The target is corrinoid adenosyltransferase from Clostridiaceae.

Target sequence: MGIVTKTGDKGTTGTLGGERVLKSSPLIELNGQIDELNSSLGYLCSLIDEGAEFTRKKEITDFIRYIQNGLYNMGSEISSKYEVLRFNESHPKLLEEKIDELTSLMPEQTHFILFSGTRQATYTHVTRSLARRAERQYVRYLLEEEIETFPQSYMFLNRLSDYLFTLARYLNQELGGTEITTTAWK

Starting minibinder sequence: MEEEFEEIIRILANASGDPNSHRVQFARELWEEAVAAGPKKFRLFLKYLRNFAERDREFAERDQ

Computed backbone of the complex, before any changes:
């Protein structure tokens, strides 16, 4: 997204909006974390594809690609300083709907769990942690820019981590992974 | 203002089922930064957290 051209640029890089920013600015860091998250989703999709078959496999991998495209559009929206809006209310609501669909296929969760199970499920939790990291950076960016209303792209990212938690549970259920319950140390 | 923040934290903790959830930790980290950043950013931070907590509560209630 941004380009670090050379030391003579005094630490500035280009963006899609044409505005030059300092190297490691909140905008550049946010876009980097979104890109990292997107790469993680790509790897997750490969893990699922290479694994055993299950009923909703195609549906889930297709939805992960939808999420990846959403993250691309999120980067574009942010880099344009929201002059080009790519998100509306339907985008985070679709994530909520997908969470509800998967949740309806599983027993009620009554305990906190360790992030365990199949490779697909455990890596989904890795991706989830990257989504949470990107979410933190997005809020820091919004505060720095003094943006007063949550963009719908932020609401999408906020719900993505919940979707990934639910997905990891579903993958364990469908692929035979074991969820391990946490215990409080006293 | 501290009272409002702690109510928001309680809502986030209840929605996740974990008083030390990542969202709760995130909110506490940003609180310190927002206080240091001055009253305008602090008010904006509370606005974000309130919206965020209300959406999480609504979402958690849908999943019950």
């Amino acid at each position: 997204m941004g380009i670090v051209t050379k030391t003579g640029d005094k630490g500035t890089t280009g963006t899609l909006g044409g505005e030059r920013v300092l190297k490691s600015s909140p905008l550049i860091e946010l876009n980097g974390q979104i890109d990292e998250l997107n790469s993680s989703l790509g790897y997750l999709c490969s893990l699922i594809d290479e694994g055993a078959e299950f009923t909703r496999k195609k549906e889930i991998t297709d939805f992960i690609r939808y999420i990846q495209n959403g993250l691309y559009n999120m980067g574009s929206e942010i880099s344009s300083k929201y002059e080009v809006l790519r998100f509306n209310e339907s985008h985070p609501k679709l994530l909520e709907e997908k969470i509800d669909e998967l949740t309806s296929l599983m027993p009620e969760q009554t305990h906190f769990i360790l992030f365990s199970g199949t490779r697909q499920a455990t890596y989904t939790h890795v991706t989830r942690s990257l989504a949470r990291r990107a979410e933190r950076q997005y809020v820091r960016y919004l505060l720095e820019e003094e943006i007063e209303t949550f963009p719908q792209s932020y609401m999408f990212l906020n719900r993505l981590s919940d979707y990934l938690f639910t997905l990891a549970r579903y993958l364990n259920q469908e692929l035979g992974g074991t969820e391990i319950t946490t215990t409080a140390w006293k | 203002m501290e009272e409002e923040f702690e109510e928001i934290i309680r809502i986030l903790a209840n929605a996740s089922g974990d008083p030390n959830s990542h969202r709760v930790q995130f909110a506490r980290e940003l609180w310190e930064e927002a206080v240091a950043a001055g009253p305008k950013k602090f008010r904006l931070f509370l606005k974000y957290l309130r919206n965020f907590a209300e959406r999480d509560r609504e979402f958690a209630e849908r999943d019950q």

All structures and binding changes described here are computed predictions, not experimental observations.

## Candidate 1

With K40E introduced, the binder's predicted affinity holds about steady. K40, in binder helix 3, packs against target E146 and forms a salt bridge with it, whereas glutamate puts like charges together. The tolerated reversal suggests that this bridge contributes little. The starting design remains the baseline.

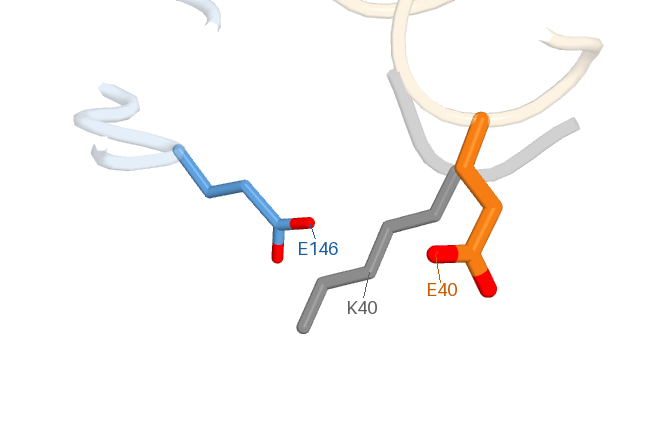
K40E beside target E146, with the old side chain gray, the new one orange and target residues blue. Only one of the repeated predictions is pictured each time, with dashes for its possible hydrogen bonds; the text follows the consensus of the predictions, so the two can differ.

## Candidate 2

Following D18V, R23E, L30K and N51Y, the complex is predicted to be less stable. In the baseline, binder loop residue D18 touches target F112, R23 pairs with target E135 and D162, L30 meets target V139 and R140, and N51 meets target F150. The variant cannot be placed reliably. Charge repulsion at binder positions 23 and 30 is plausible, but neither edit is isolated.

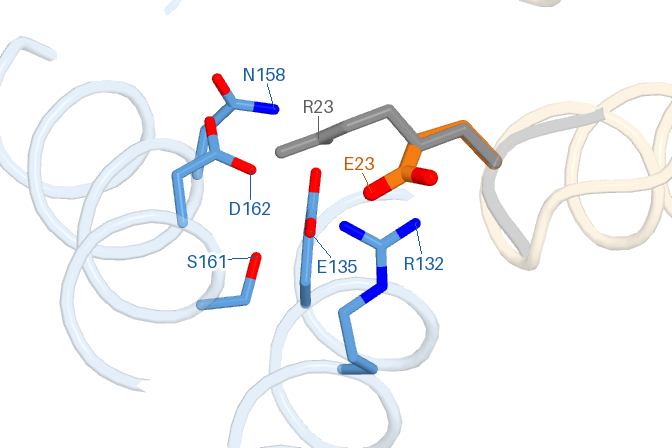
R23E laid onto the baseline pose, near target E135, N158 and D162.

## Candidate 3

Against the baseline, the L44V variant loses on predicted affinity. L44, in binder helix 3, rests against target L143, E146, I147 and E148, where a helix gives way to a loop. The variant's placement is uncertain, but the shorter valine may fail to reach this surface.

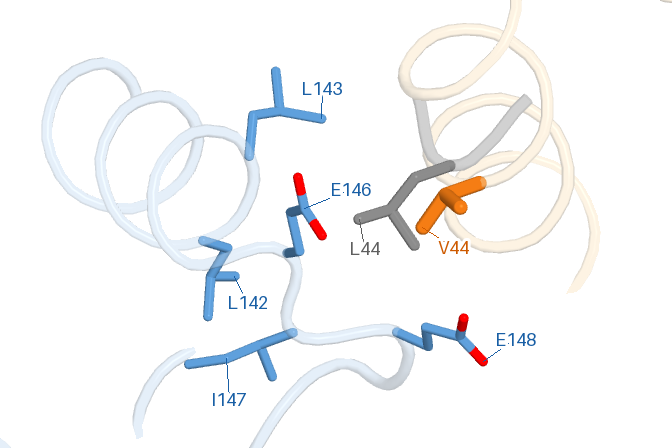
L44V near target L143, E146, I147 and E148.

## Candidate 4

With L44D introduced, predicted affinity falls. No dependable binding geometry emerges. Aspartate probably sacrifices leucine's nonpolar packing while bringing negative charge toward target E146 and E148.

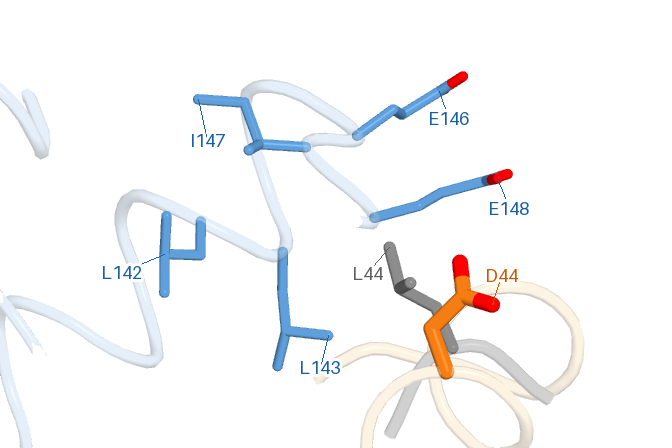
L44D beside target L143 and E146 through E148.

## Candidate 5

Following L44Y, the modelled complex is less stable. The new contacts are unresolved. Tyrosine offers ample surface for packing, so the site around target L143 and I147 may require leucine's shape more than added bulk.

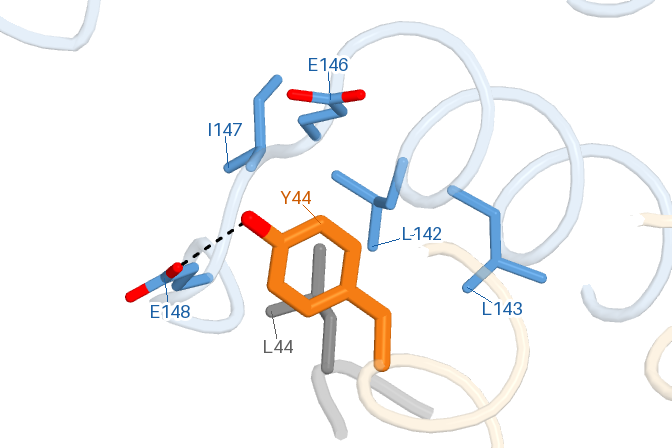
L44Y with target L142, L143 and I147 nearby.

## Candidate 6

Against the baseline, the variant carrying E29A, E33F, L44H and N51S loses on predicted affinity. Binder E29 only grazes target R136, but E33 forms a salt bridge with target R140, which phenylalanine cannot reproduce. The edits also replace L44 and shorten the side chain facing target F150. Without a reliable structure, and with the edits combined, the loss cannot be apportioned.

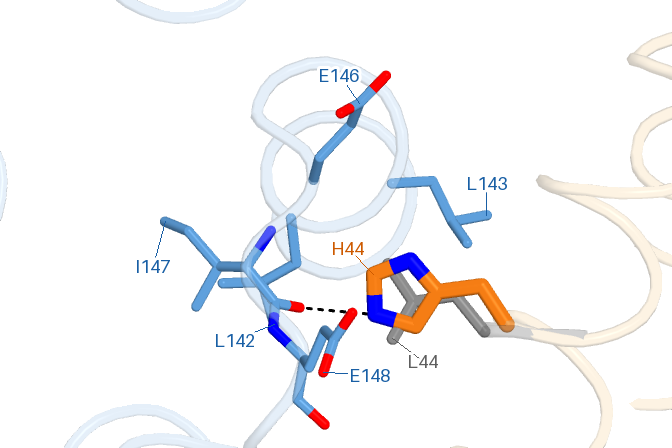
L44H near target L143, E146 and E148.

## Candidate 7

With L44T introduced, computed affinity drops. The bound arrangement is uncertain, but threonine is short, polar and less suited to a helix. Together, the replacements of binder L44 suggest that leucine's size, shape and nonpolar character all suit this site.

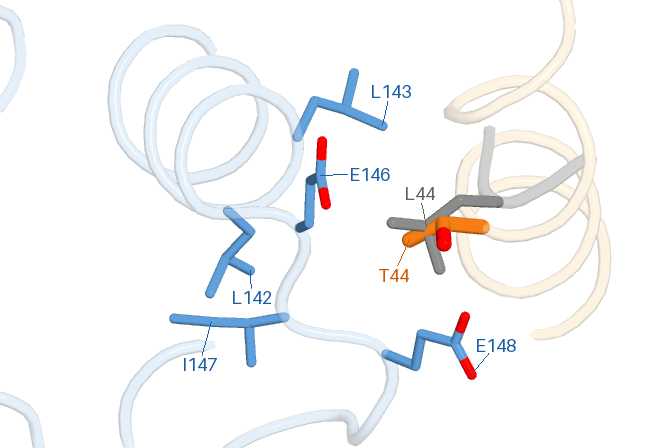
L44T alongside target L143, I147 and E148.

## Candidate 8

Following E33Q, the complex is expected to be less stable. E33, in binder helix 2, pairs with target R140. Glutamine is similar in size but neutral, which points to the charge as important, although the variant's contacts cannot be established.

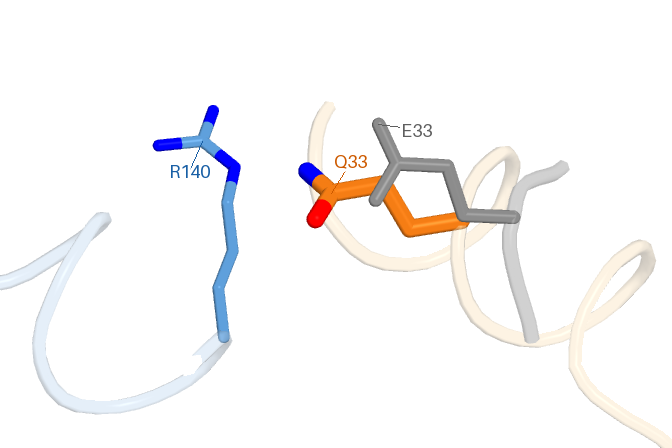
E33Q beside target R140.

## Candidate 9

Against the baseline, the variant with Y48D and R62N loses on modelled affinity. Binder Y48 hydrogen-bonds to the backbone of target L142 and I147 and packs among residues including target L143 and F150. Binder R62 forms salt bridges with target E96 and D100. The shorter replacements probably forfeit these interactions, though the pose is unsettled and their effects are inseparable.

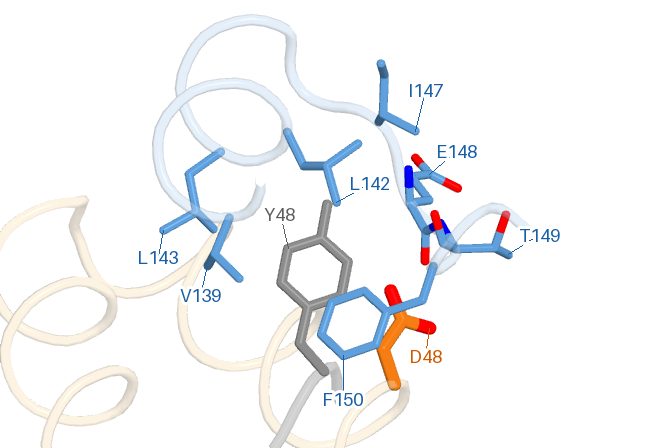
Y48D among target L142, L143, I147 and F150.

## Candidate 10

With H22R introduced, predicted affinity declines. H22, in binder helix 2, lies against target R132 and hydrogen-bonds to target R136. The variant has no trustworthy pose, but another arginine would plausibly be repelled by this positive patch.

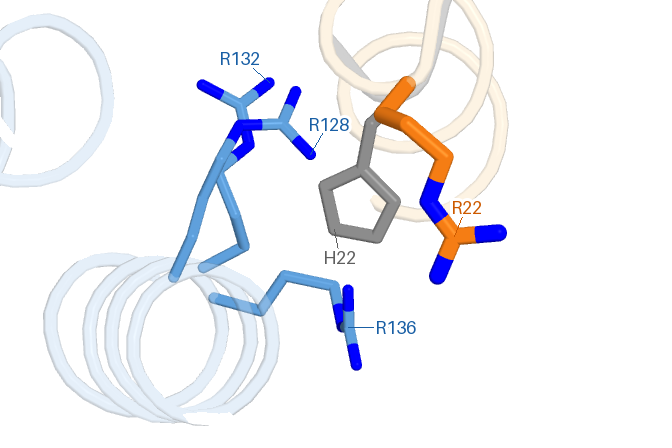
H22R overlaid on the baseline pose, near target R128, R132 and R136.

## Candidate 11

Following H22W, R23E, K47R and R55V, the computed complex is less stable. The edits add bulk beside target R132, reverse the charge facing target E135 and D162, and remove binder R55's salt bridge to target E96. Binder K47 has only marginal contact with target E148. The new interface is undetermined, and R23E, though shared with candidate 2, is again not isolated. The starting design is still the baseline.

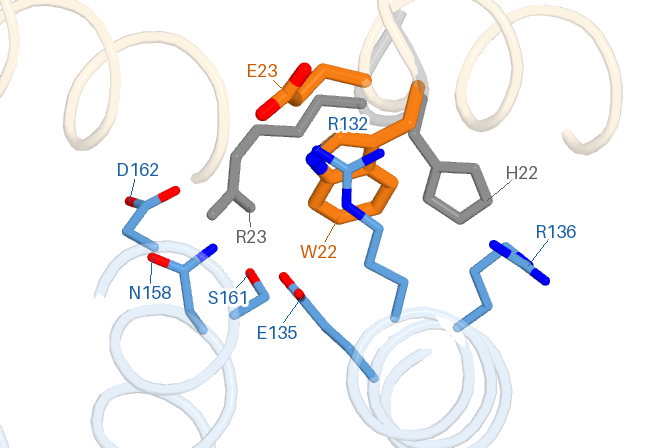
R23E and H22W near target R132, E135, R136 and D162.

## Candidate 12

Against the baseline, the F26L variant wins on predicted affinity by a large margin. At this position in binder helix 2, both side chains pack against target R136 and V139, so the contacts do not explain the gain. The smaller leucine may let the helix sit more comfortably. F26L is carried forward.

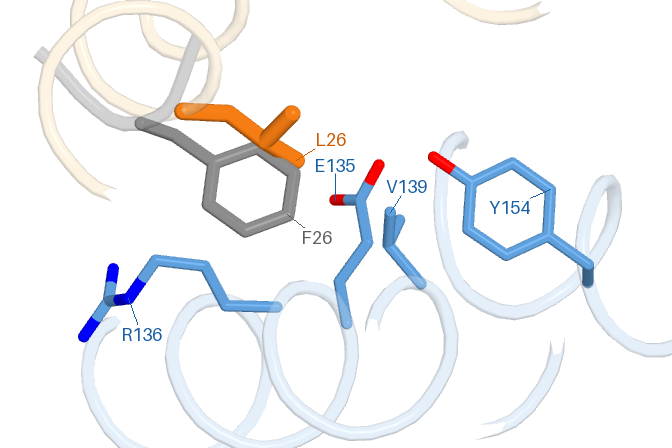
F26L with target E135, R136, V139 and Y154.

## Candidate 13

With L30Q and E33L introduced, predicted affinity falls sharply. Binder L30 covers target V139 and R140, while binder E33 offsets that arginine's charge. No clear binding mode remains. Making position 30 polar and position 33 nonpolar likely mismatches this surface, though the share of each is unknown. The baseline stands.

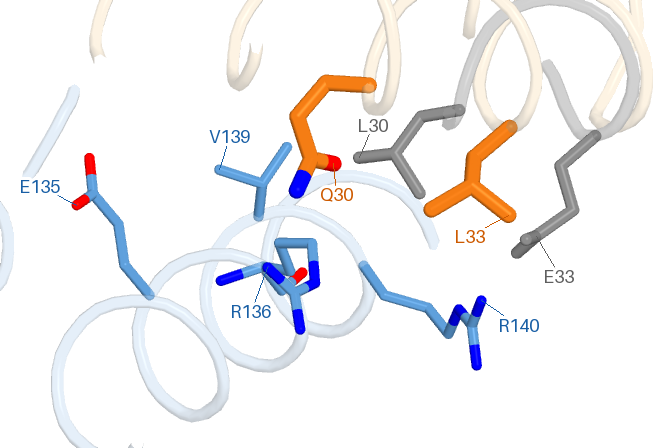
L30Q and E33L near target R136, V139 and R140.

## Candidate 14

Following K41G and D56L, the modelled complex is much less stable. Binder K41 lies against target L143, E144 and E146, forming a salt bridge with E144, and binder D56 pairs with target R159. The variant's geometry is unreliable, but neither replacement can keep its bridge, and glycine may also loosen helix 3. Neither edit is kept.

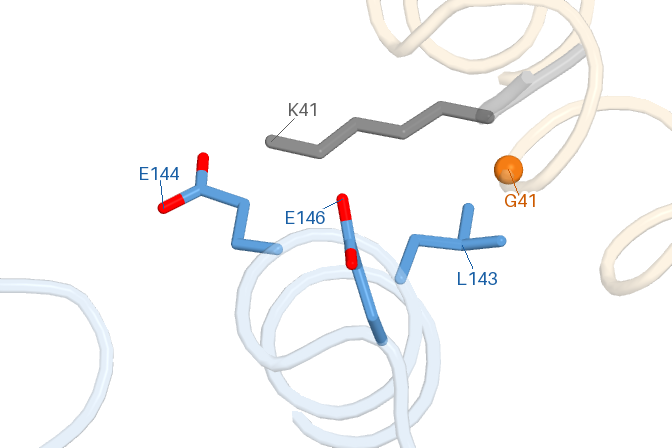
K41G beside target L143, E144 and E146.

## Candidate 15

Against the baseline, the variant with R23N and R55A wins by a wide margin on predicted affinity. Binder N23 keeps the hydrogen bond to target N158, giving up the salt bridge to target E135 but removing a positive charge near target R159. Binder position 55 trades packing against target M155 for a backbone hydrogen bond to R159.

Elsewhere, binder N20, L26 and E29 gain contacts with target F112, E135 and R132, respectively, while binder L26, L30 and F59 lose those with target R136, R140 and R159. Relief of repulsion and crowding may explain the gain, but neither edit can be credited alone. Both enter the baseline.

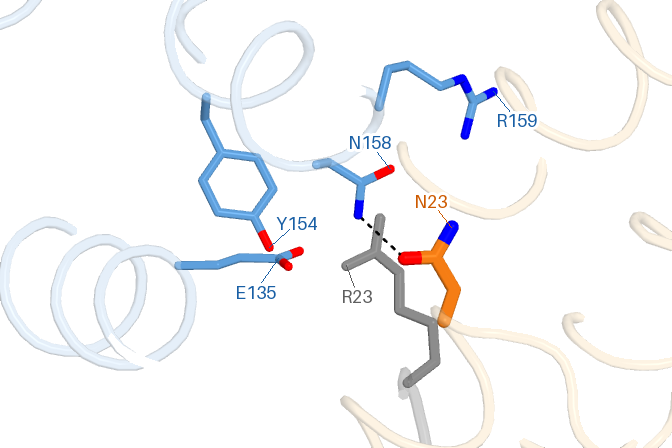
R23N near target E135, Y154, N158 and R159.

## Candidate 16

With F42A, L49F, F52V and F59W introduced, predicted affinity rises. All lie in binder helix 3. W59 retains packing against target E96, I99 and D100, reaches target R159, and hydrogen-bonds to D100, presumably through the ring NH that phenylalanine lacks. Binder F49 newly touches target V139, V52 preserves contact with target F150, Y154 and M155, and position 42 makes no lasting target contact in either form.

Binder L26 regains target R136 and K47 hydrogen-bonds to the backbone of target E148, while binder N20, H22 and Q25 lose contacts with target F112, E135 and R132, respectively. The new aromatic contacts may contribute, though none is tested separately. All four edits are carried forward.

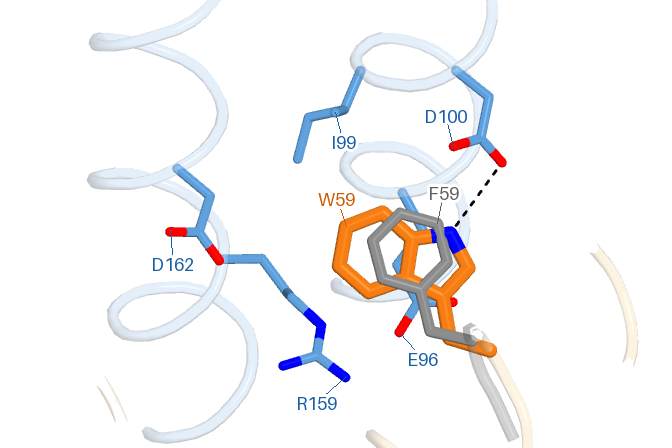
F59W among target E96, I99, D100 and R159.

## Candidate 17

Following E29Y and R62A, the complex is predicted to be about equally stable. Binder Y29 packs against target R136, which glutamate only brushes, while A62 loses the salt bridge to target E96. The effects may cancel, or both may be small. The baseline is unchanged.

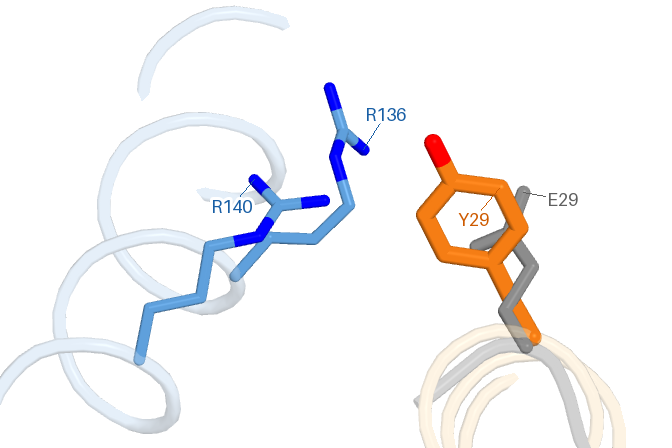
E29Y beside target R136 and R140.

## Final design and target preferences

Candidate 16 is the best design overall, with far better predicted binding than the start. It carries R23N, F26L, F42A, L49F, F52V, R55A and F59W.

Final sequence: MEEEFEEIIRILANASGDPNSHNVQLARELWEEAVAAGPKKARLFLKYFRNVAEADREWAERDQ

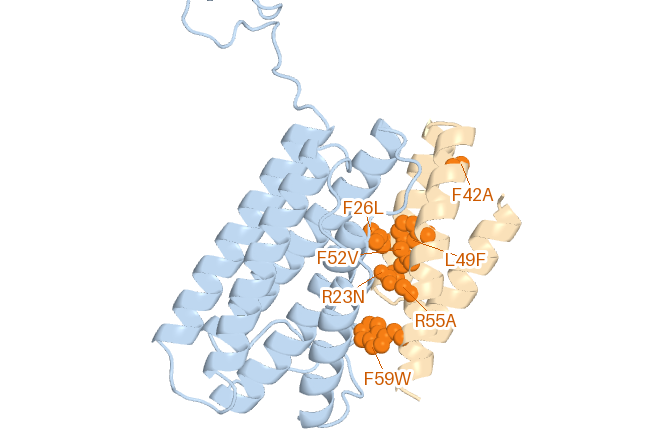
The final complex, with the target pale blue, the binder pale orange and side chains that differ from the start as orange spheres.

The predictions favor an interface carried by binder helices 2 and 3. Single edits give the clearest preferences: leucine over phenylalanine at 26, leucine at 44 against the target loop, glutamate at 33 facing target R140, and histidine over arginine at 22 beside target R132.

Combined edits give less direct support for neutral N23 and small A55 near target R159, nonpolar L30 and F49 against target V139, and aromatic Y48 and W59, which both pack and hydrogen-bond. They also favor retaining charged K41 and D56 opposite target E144 and R159. Binder position 40 tolerates charge reversal, and positions 29 and 62 may also be permissive.

The predictions argue against shortening, enlarging or adding polarity to binder L44, neutralizing E33, or placing positive charge beside the target's arginines. They do not favor salt bridges indiscriminately, since a design can improve while losing one whose side chain also sits near a like charge.